# Engineering a nanobody against a DUF3298 protein

The target is a DUF3298 domain-containing protein from Actinomycetota.

Target sequence: MCSDWRCAEHDAVLPFHVAEHISREIVDAARMQLRVPLWCPWPMLPGWTVTGVAWVGDDRTRGRGSAVACSGPAPLGGAADVLLIAEEPGMGLGPRFAGLDAPDLGPLVPERMAATAAQAKVRAAGHETPMWAIDTRDDRSVYVGEAKGVWLYAVAWPASAGYVLAEHVTLHDLAEFVPNELVYGAPSPYLHGSA

Starting nanobody, numbered sequentially rather than by an antibody scheme: QVQLQESGGGLVQAGGSLRLSCAASGRTFSRYVMGWFRQAPGKEREFVAAVTALGLFTYYADSVKGRFTISRDNAKNTVFLQMNSLKPEDTAVYYCAGMESGAGEFIAENFDYWGKGTQVTVSS

This is the structural model for those sequences.
Amino acid sequence: MCSDWRCAEHDAVLPFHVAEHISREIVDAARMQLRVPLWCPWPMLPGWTVTGVAWVGDDRTRGRGSAVACSGPAPLGGAADVLLIAEEPGMGLGPRFAGLDAPDLGPLVPERMAATAAQAKVRAAGHETPMWAIDTRDDRSVYVGEAKGVWLYAVAWPASAGYVLAEHVTLHDLAEFVPNELVYGAPSPYLHGSA
Amino acid sequence: QVQLQESGGGLVQAGGSLRLSCAASGRTFSRYVMGWFRQAPGKEREFVAAVTALGLFTYYADSVKGRFTISRDNAKNTVFLQMNSLKPEDTAVYYCAGMESGAGEFIAENFDYWGKGTQVTVSS
Repeated sequence: MCSDWRCAEHDAVLPFHVAEHISREIVDAARMQLRVPLWCPWPMLPGWTVTGVAWVGDDRTRGRGSAVACSGPAPLGGAADVLLIAEEPGMGLGPRFAGLDAPDLGPLVPERMAATAAQAKVRAAGHETPMWAIDTRDDRSVYVGEAKGVWLYAVAWPASAGYVLAEHVTLHDLAEFVPNELVYGAPSPYLHGSA
Repeated sequence: QVQLQESGGGLVQAGGSLRLSCAASGRTFSRYVMGWFRQAPGKEREFVAAVTALGLFTYYADSVKGRFTISRDNAKNTVFLQMNSLKPEDTAVYYCAGMESGAGEFIAENFDYWGKGTQVTVSS
């Protein structure tokens, strides 16, 4: 269970759990561990599948950060991968996959974001949720917002796939229930970190 | 458990300013929408302002837009209401309140936690 998050020398570290495989049963088991949302596009975009689920936490605290990976065709060709992350401040899950060198966005980032126009919008569990683009590595696009009282990160690979979020995607919280119609695909290389 | 304690109320002349503070305690405070309500004598408690858990969104009653500013400092577990250009009709007891994120509309029935209130009196 020890991961890069967990083995930080001088910080309190929580176990990082990554499902080896993805299925309805695995998603059901993961969602029961969480105290944060488990965001997934729903209805799924055409041709898209759920490719992974992960969370940060232990039995005492439950999951304080969660991730769902999805993959599908990009409209201009090729494949795209998206990671949707919900986390309490300080978990570091979002910043890690966003390619940031810090464990969070910093205490003043919410003020700066509120002072600028959002670059995208999603509908998260029935609520309009503005999202701000974050400058990061050039191989991905990152959007950040707030939903259900915690950070919401959306990370897309390659960077050009970020437009998927700009089309007003609808997100469902799988922690509430898992739709029977979800389609599962090959495991995401991004959640395992070494791919 | 969450406990809320307001401060900063008092008497002020019309056109003046006051800053209310609300000290919150409890480990789950950071997951709450925090807000201010007010109640004038003989009136129902009414919504004034709210700020979401991370501070990204703020909401105001029409009667206070442009004059009042809500903010929060999660590192200090504190919520603020900066009240400018005060009018006699702003006279009320002001209450700090907390609502679980996603619980619904900003009506008193949806807020789980309440402070004891602080009196604001605006003289003409």

Every structure and every effect on binding described here comes from computation, not from experiment.

## The loops around target Glu146 and Lys148

The first mutant, R31K+G55L, is a poorer predicted binder than the starting design. Binder Arg31, in CDR1, forms a salt bridge with target Glu88, hydrogen-bonds to the backbone of target Arg35 and Lys148, and rests against Val150. Binder Gly55, in CDR2, only grazes target Glu146. Lysine keeps the charge but lacks arginine's broad hydrogen-bonding group, while leucine adds bulk. The mutant cannot be placed reliably, so either swap could be responsible. The starting design remains the running best.

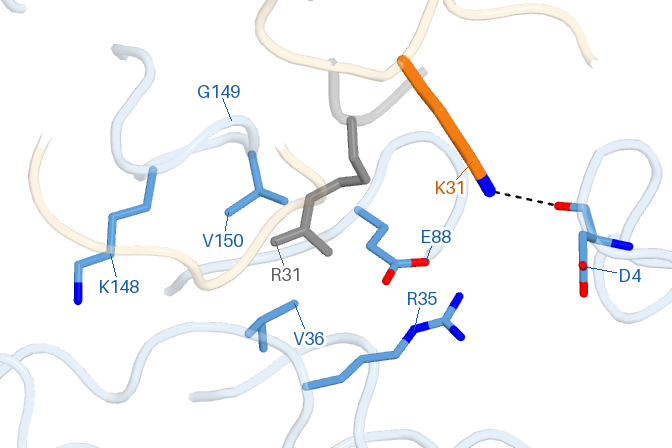
R31K near target Arg35, Glu88, Lys148 and Val150, with the old side chain in gray, the new one in orange and target residues in blue. Here and below, any dashes link polar atoms that lie close in one sampled model; only those that persist from model to model count as bonds in the text.

With G102D, predicted affinity rises sharply. The glycine in CDR3 has no stable contact, whereas aspartate lies against target Lys148 and forms a salt bridge with it. This pairing appears to outweigh any repulsion from nearby target Glu176. The swap is carried forward.

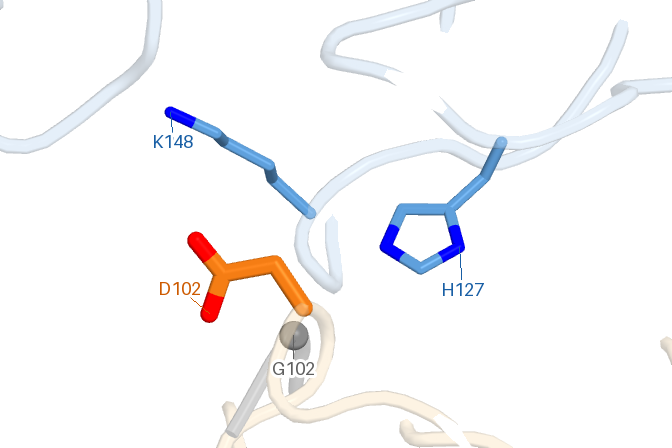
G102D beside target His127 and Lys148.

R31Y+F57Y is predicted to be helpful. Binder Tyr31 gives up the salt bridge but hydrogen-bonds to target Arg35 and Glu88. In CDR2, Tyr57 keeps phenylalanine's contacts with target Pro130 and Trp132, reaches Thr129 and Glu146, and hydrogen-bonds to the backbone of Pro130 and Glu146. Adding a hydroxyl while preserving the ring plausibly suits this partly polar surface, although the pair does not isolate that effect. Both swaps enter the running best.

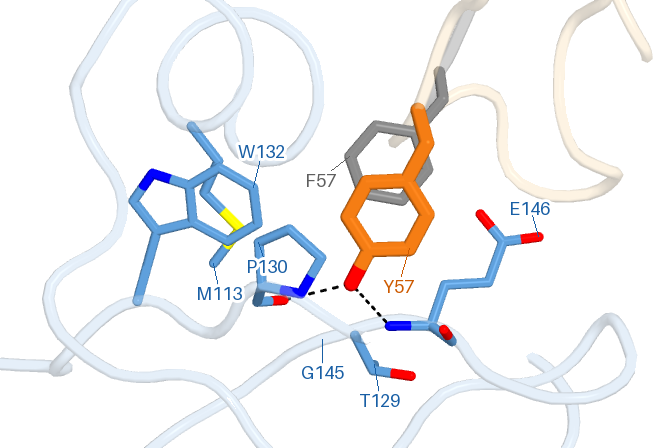
F57Y among target Thr129, Pro130, Trp132 and Glu146.

T52S leaves predicted affinity about the same. Threonine and serine at this CDR2 position both hydrogen-bond to target Glu146, which suggests that threonine's extra methyl group contributes little. The running best keeps Thr52.

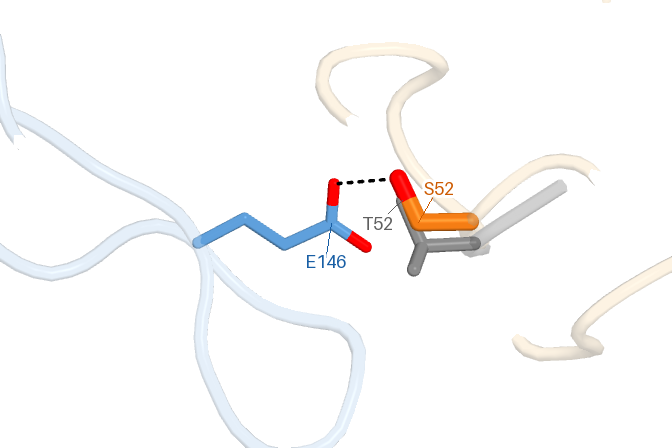
T52S next to target Glu146.

The modelled interaction gets much weaker with L54K+L56V. Binder Leu54 nestles against target Pro89, Glu146, Val150 and Trp151, and binder Leu56 covers an adjoining patch that includes Met113, Trp132 and Trp151. The mutant has no dependable binding geometry and is set aside. A charge in these largely nonpolar surroundings could be costly, as could valine's shorter reach.

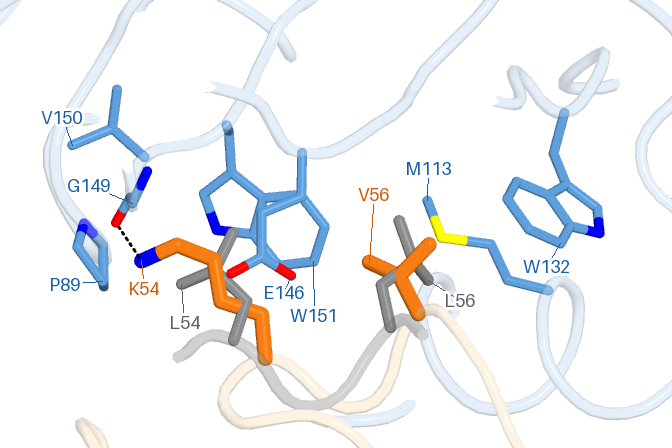
L54K+L56V with target Pro89, Met113, Trp132, Glu146, Val150 and Trp151.

T52S+Y57G is a far poorer predicted binder. Binder Ser52 still hydrogen-bonds to target Glu146, but Gly57 retains none of tyrosine's packing or hydrogen bonds. Because T52S alone is predicted to be harmless, the loss most likely comes from removing the tyrosine side chain. Neither swap is kept.

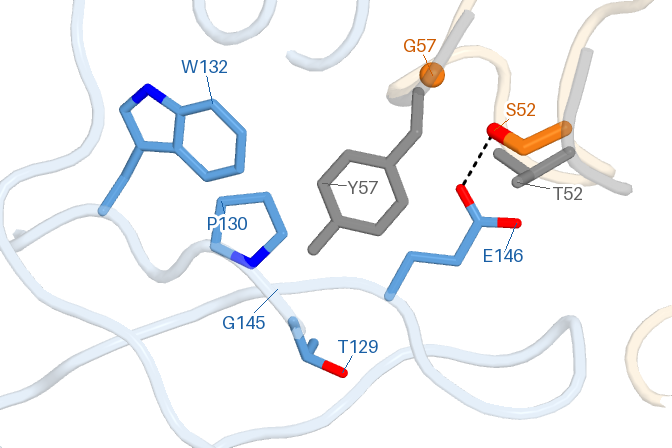
T52S+Y57G near target Thr129, Pro130, Trp132 and Glu146.

## The CDR1 and CDR3 flanks

With Y31R+G104H, the modelled interface improves. Restored binder Arg31 regains its salt bridge with target Glu88 and its contact with Val150, despite lying near the positive charge of target Arg35. In CDR3, where Gly104 has no lasting contact, histidine touches and hydrogen-bonds to target His127. The gain could come from either side, and both swaps are carried forward.

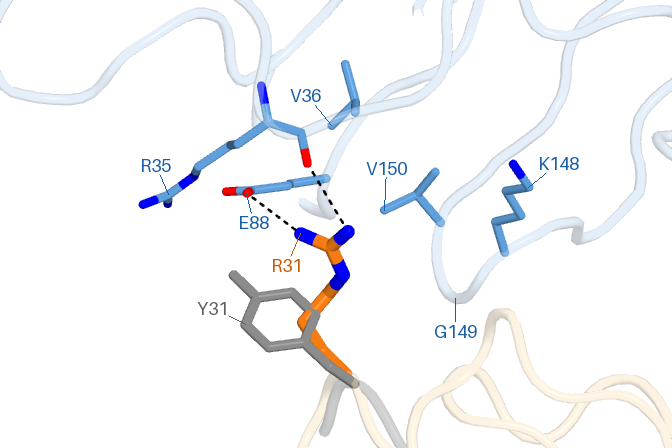
Y31R beside target Arg35, Glu88, Lys148 and Val150.

Predicted affinity falls with R31N+H104G. Asparagine is short and neutral, and it holds none of arginine's contacts, including the salt bridge with target Glu88. Binder Gly104 merely brushes target His127. Both flanks lose contacts together, so their shares of the decline cannot be separated. The running best is unchanged.

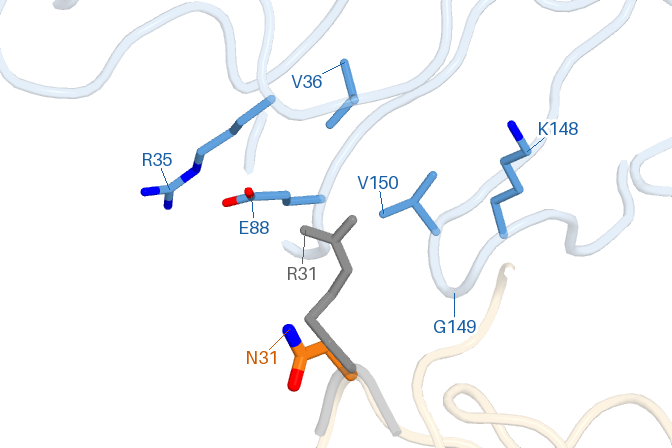
R31N with target Arg35, Glu88, Lys148 and Val150.

## The CDR2 loop and its neighbours

A53F is predicted to be harmful. Like alanine, phenylalanine sits against target Gly149 and hydrogen-bonds through its backbone to target Glu146. The ring finds no new partner, and binder Arg31 loses its contact with target Val150, suggesting that the added bulk disturbs neighbouring packing. The binder keeps Ala53.

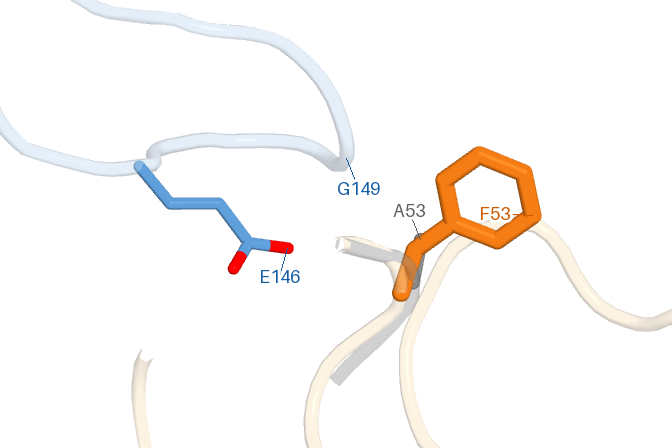
A53F next to target Glu146 and Gly149.

For Y57L+D102L, the modelled interaction gets weaker. Binder Leu57 keeps only the contact with target Pro130, and binder Leu102 skims target Lys148 and His127 where aspartate lies firmly against Lys148. Elsewhere, binder Leu56 loses target Trp151, and binder His104 loses its hydrogen bond to His127. Nonpolar bulk seems an inadequate substitute at one or both swapped sites, and the mutant is dropped.

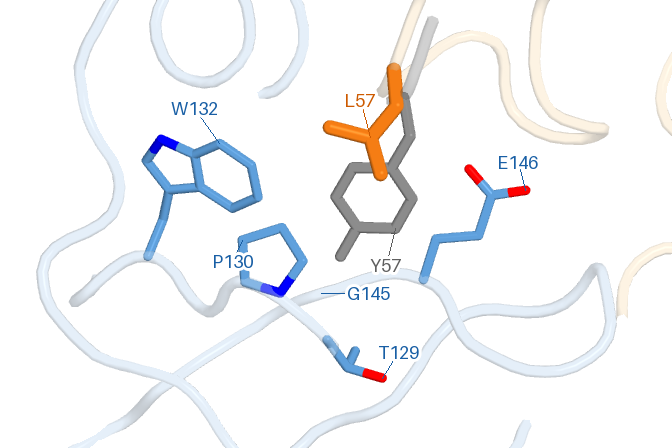
Y57L among target Thr129, Pro130, Trp132 and Glu146.

L56H makes predicted affinity fall steeply. In the running best, Leu56 fits against target Met113, Gly145, Glu146 and Trp151, and its backbone hydrogen-bonds to Glu146. The mutant's placement is uncertain, but a flat, more polar ring probably matches this patch less well than leucine does. Leucine stays.

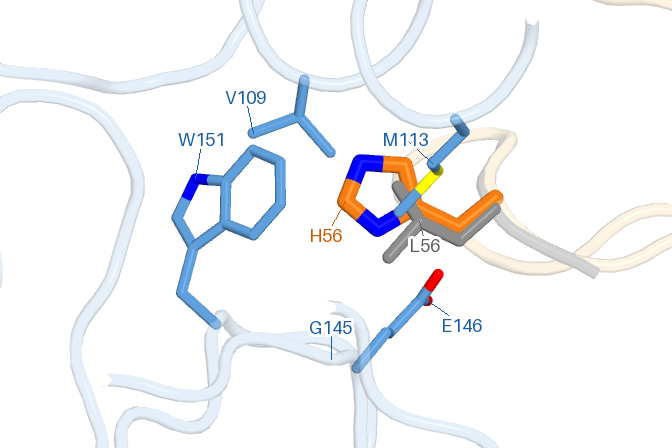
L56H laid onto the earlier design's pose, near target Met113, Gly145, Glu146 and Trp151.

The modelled interface deteriorates greatly with G55D+Y57H. Binder Asp55 finds no stable partner, and His57 retains only the contact with target Trp132. The effects spread: binder Arg31 loses its salt bridge with target Glu88 while gaining a hydrogen bond to the Lys148 backbone, and binder Asp102 now touches target His127. The nanobody may be shifting because it lacks the tyrosine, because target Glu146 repels the new aspartate, or both. Neither swap is adopted.

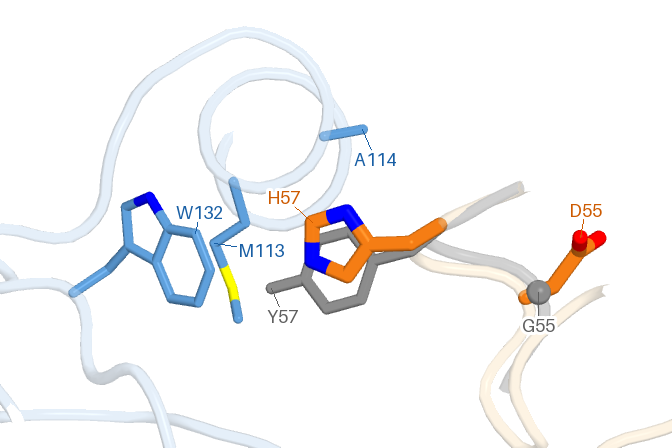
G55D+Y57H with the old binder laid onto the new pose, near target Met113, Ala114 and Trp132.

L54Q+D102G is predicted to be very harmful. Glutamine brings a polar amide to the position facing target Pro89, Val150 and Trp151, and glycine removes the side chain that meets target Lys148. No trustworthy arrangement of the complex emerges. Undoing G102D could account for much of the loss, so glutamine's own cost is unknown. The running best stands.

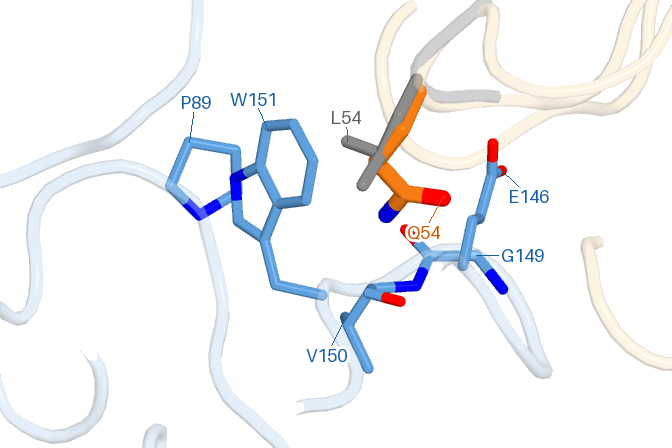
L54Q laid onto the earlier design's pose, beside target Pro89, Glu146, Val150 and Trp151.

L56Y gives a much poorer predicted binder. Its contacts cannot be assigned with confidence, but the result resembles that of histidine at the same position. The patch around target Met113 and Trp151 appears to prefer leucine's aliphatic shape to either ring, and the binder retains Leu56.

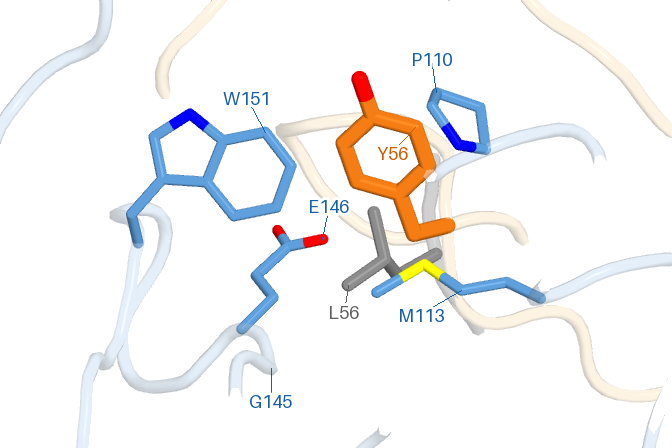
L56Y with target Pro110, Met113, Gly145, Glu146 and Trp151.

## The target surface from His127 to Trp132

H104S is predicted to be harmless, with no clear gain either. Serine gives up histidine's hydrogen bond to target His127 and scarcely reaches that residue. The lost contacts do not explain the unchanged outcome, a reminder that a visible hydrogen bond need not add much net stability. His104 remains in the running best.

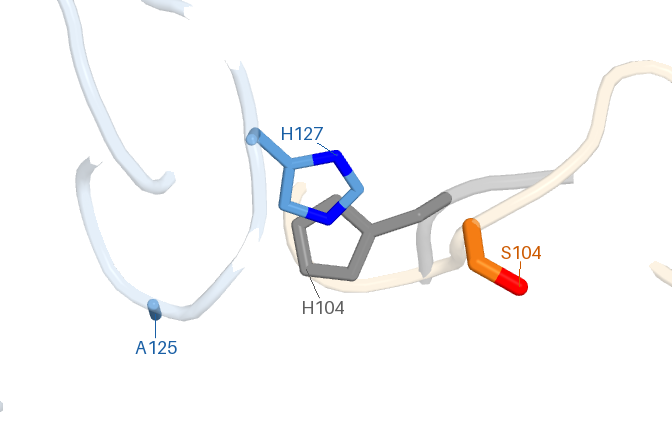
H104S near target Ala125 and His127.

With Y57V+H104L, predicted affinity falls. Binder Leu104 still lies against target His127, though without a hydrogen bond, while Val57 makes only glancing contact with target Pro130. The backbone of binder Leu56 also loses its hydrogen bond to target Glu146. Since position 104 tolerates serine, losing Tyr57 is the likelier cause, although Leu104 is not tested alone. The mutant is not kept.

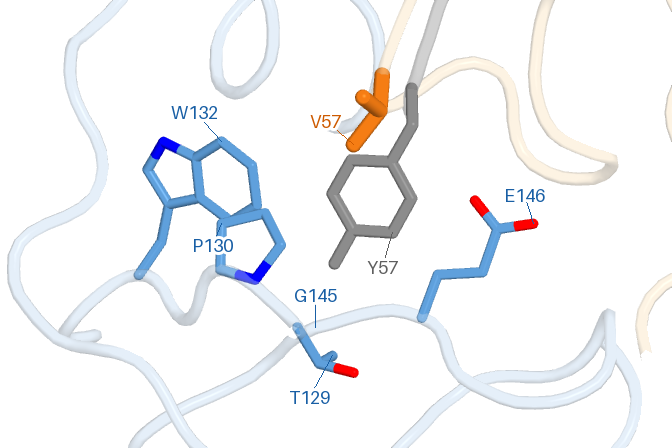
Y57V beside target Thr129, Pro130, Trp132 and Glu146.

## The whole interface

The best design overall carries F57Y+G102D+G104H, with binder position 31 back at its original arginine. It is a far better predicted binder than the start, and its interface is modelled with confidence.

Final sequence: QVQLQESGGGLVQAGGSLRLSCAASGRTFSRYVMGWFRQAPGKEREFVAAVTALGLYTYYADSVKGRFTISRDNAKNTVFLQMNSLKPEDTAVYYCAGMESDAHEFIAENFDYWGKGTQVTVSS

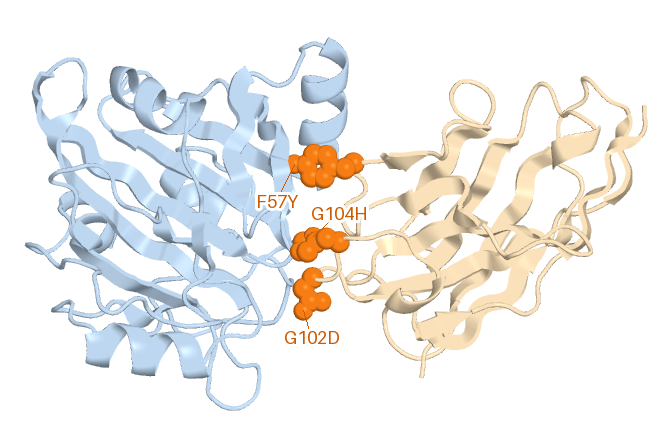
The final complex, with the target in pale blue, the binder in pale orange and the side chains of F57Y+G102D+G104H as orange spheres.

The predictions favor a CDR2 loop that surrounds target Glu146 with hydrogen bonds and covers the nonpolar surface beside it. On the binder, this means threonine or serine at 52, a small residue at 53, leucines at 54 and 56, and tyrosine at 57 to meet target Pro130 and Trp132. Single swaps support Leu56 directly, whereas the case for Leu54, Gly55 and Tyr57 rests on paired swaps.

On the flanks, the predictions favor complementary charges: binder Arg31 facing target Glu88, and binder Asp102 facing target Lys148. Asp102 provides the only large gain traced to a single swap, although later models show its contact with Lys148 without the salt bridge. Binder position 104 accepts histidine or serine about equally.

The same predictions argue against bulk at binder position 53, histidine or tyrosine at 56, and smaller replacements for Tyr57. More tentatively, they disfavor polar or charged side chains at 54, leucine or aspartate at 55, and lysine or asparagine in place of Arg31.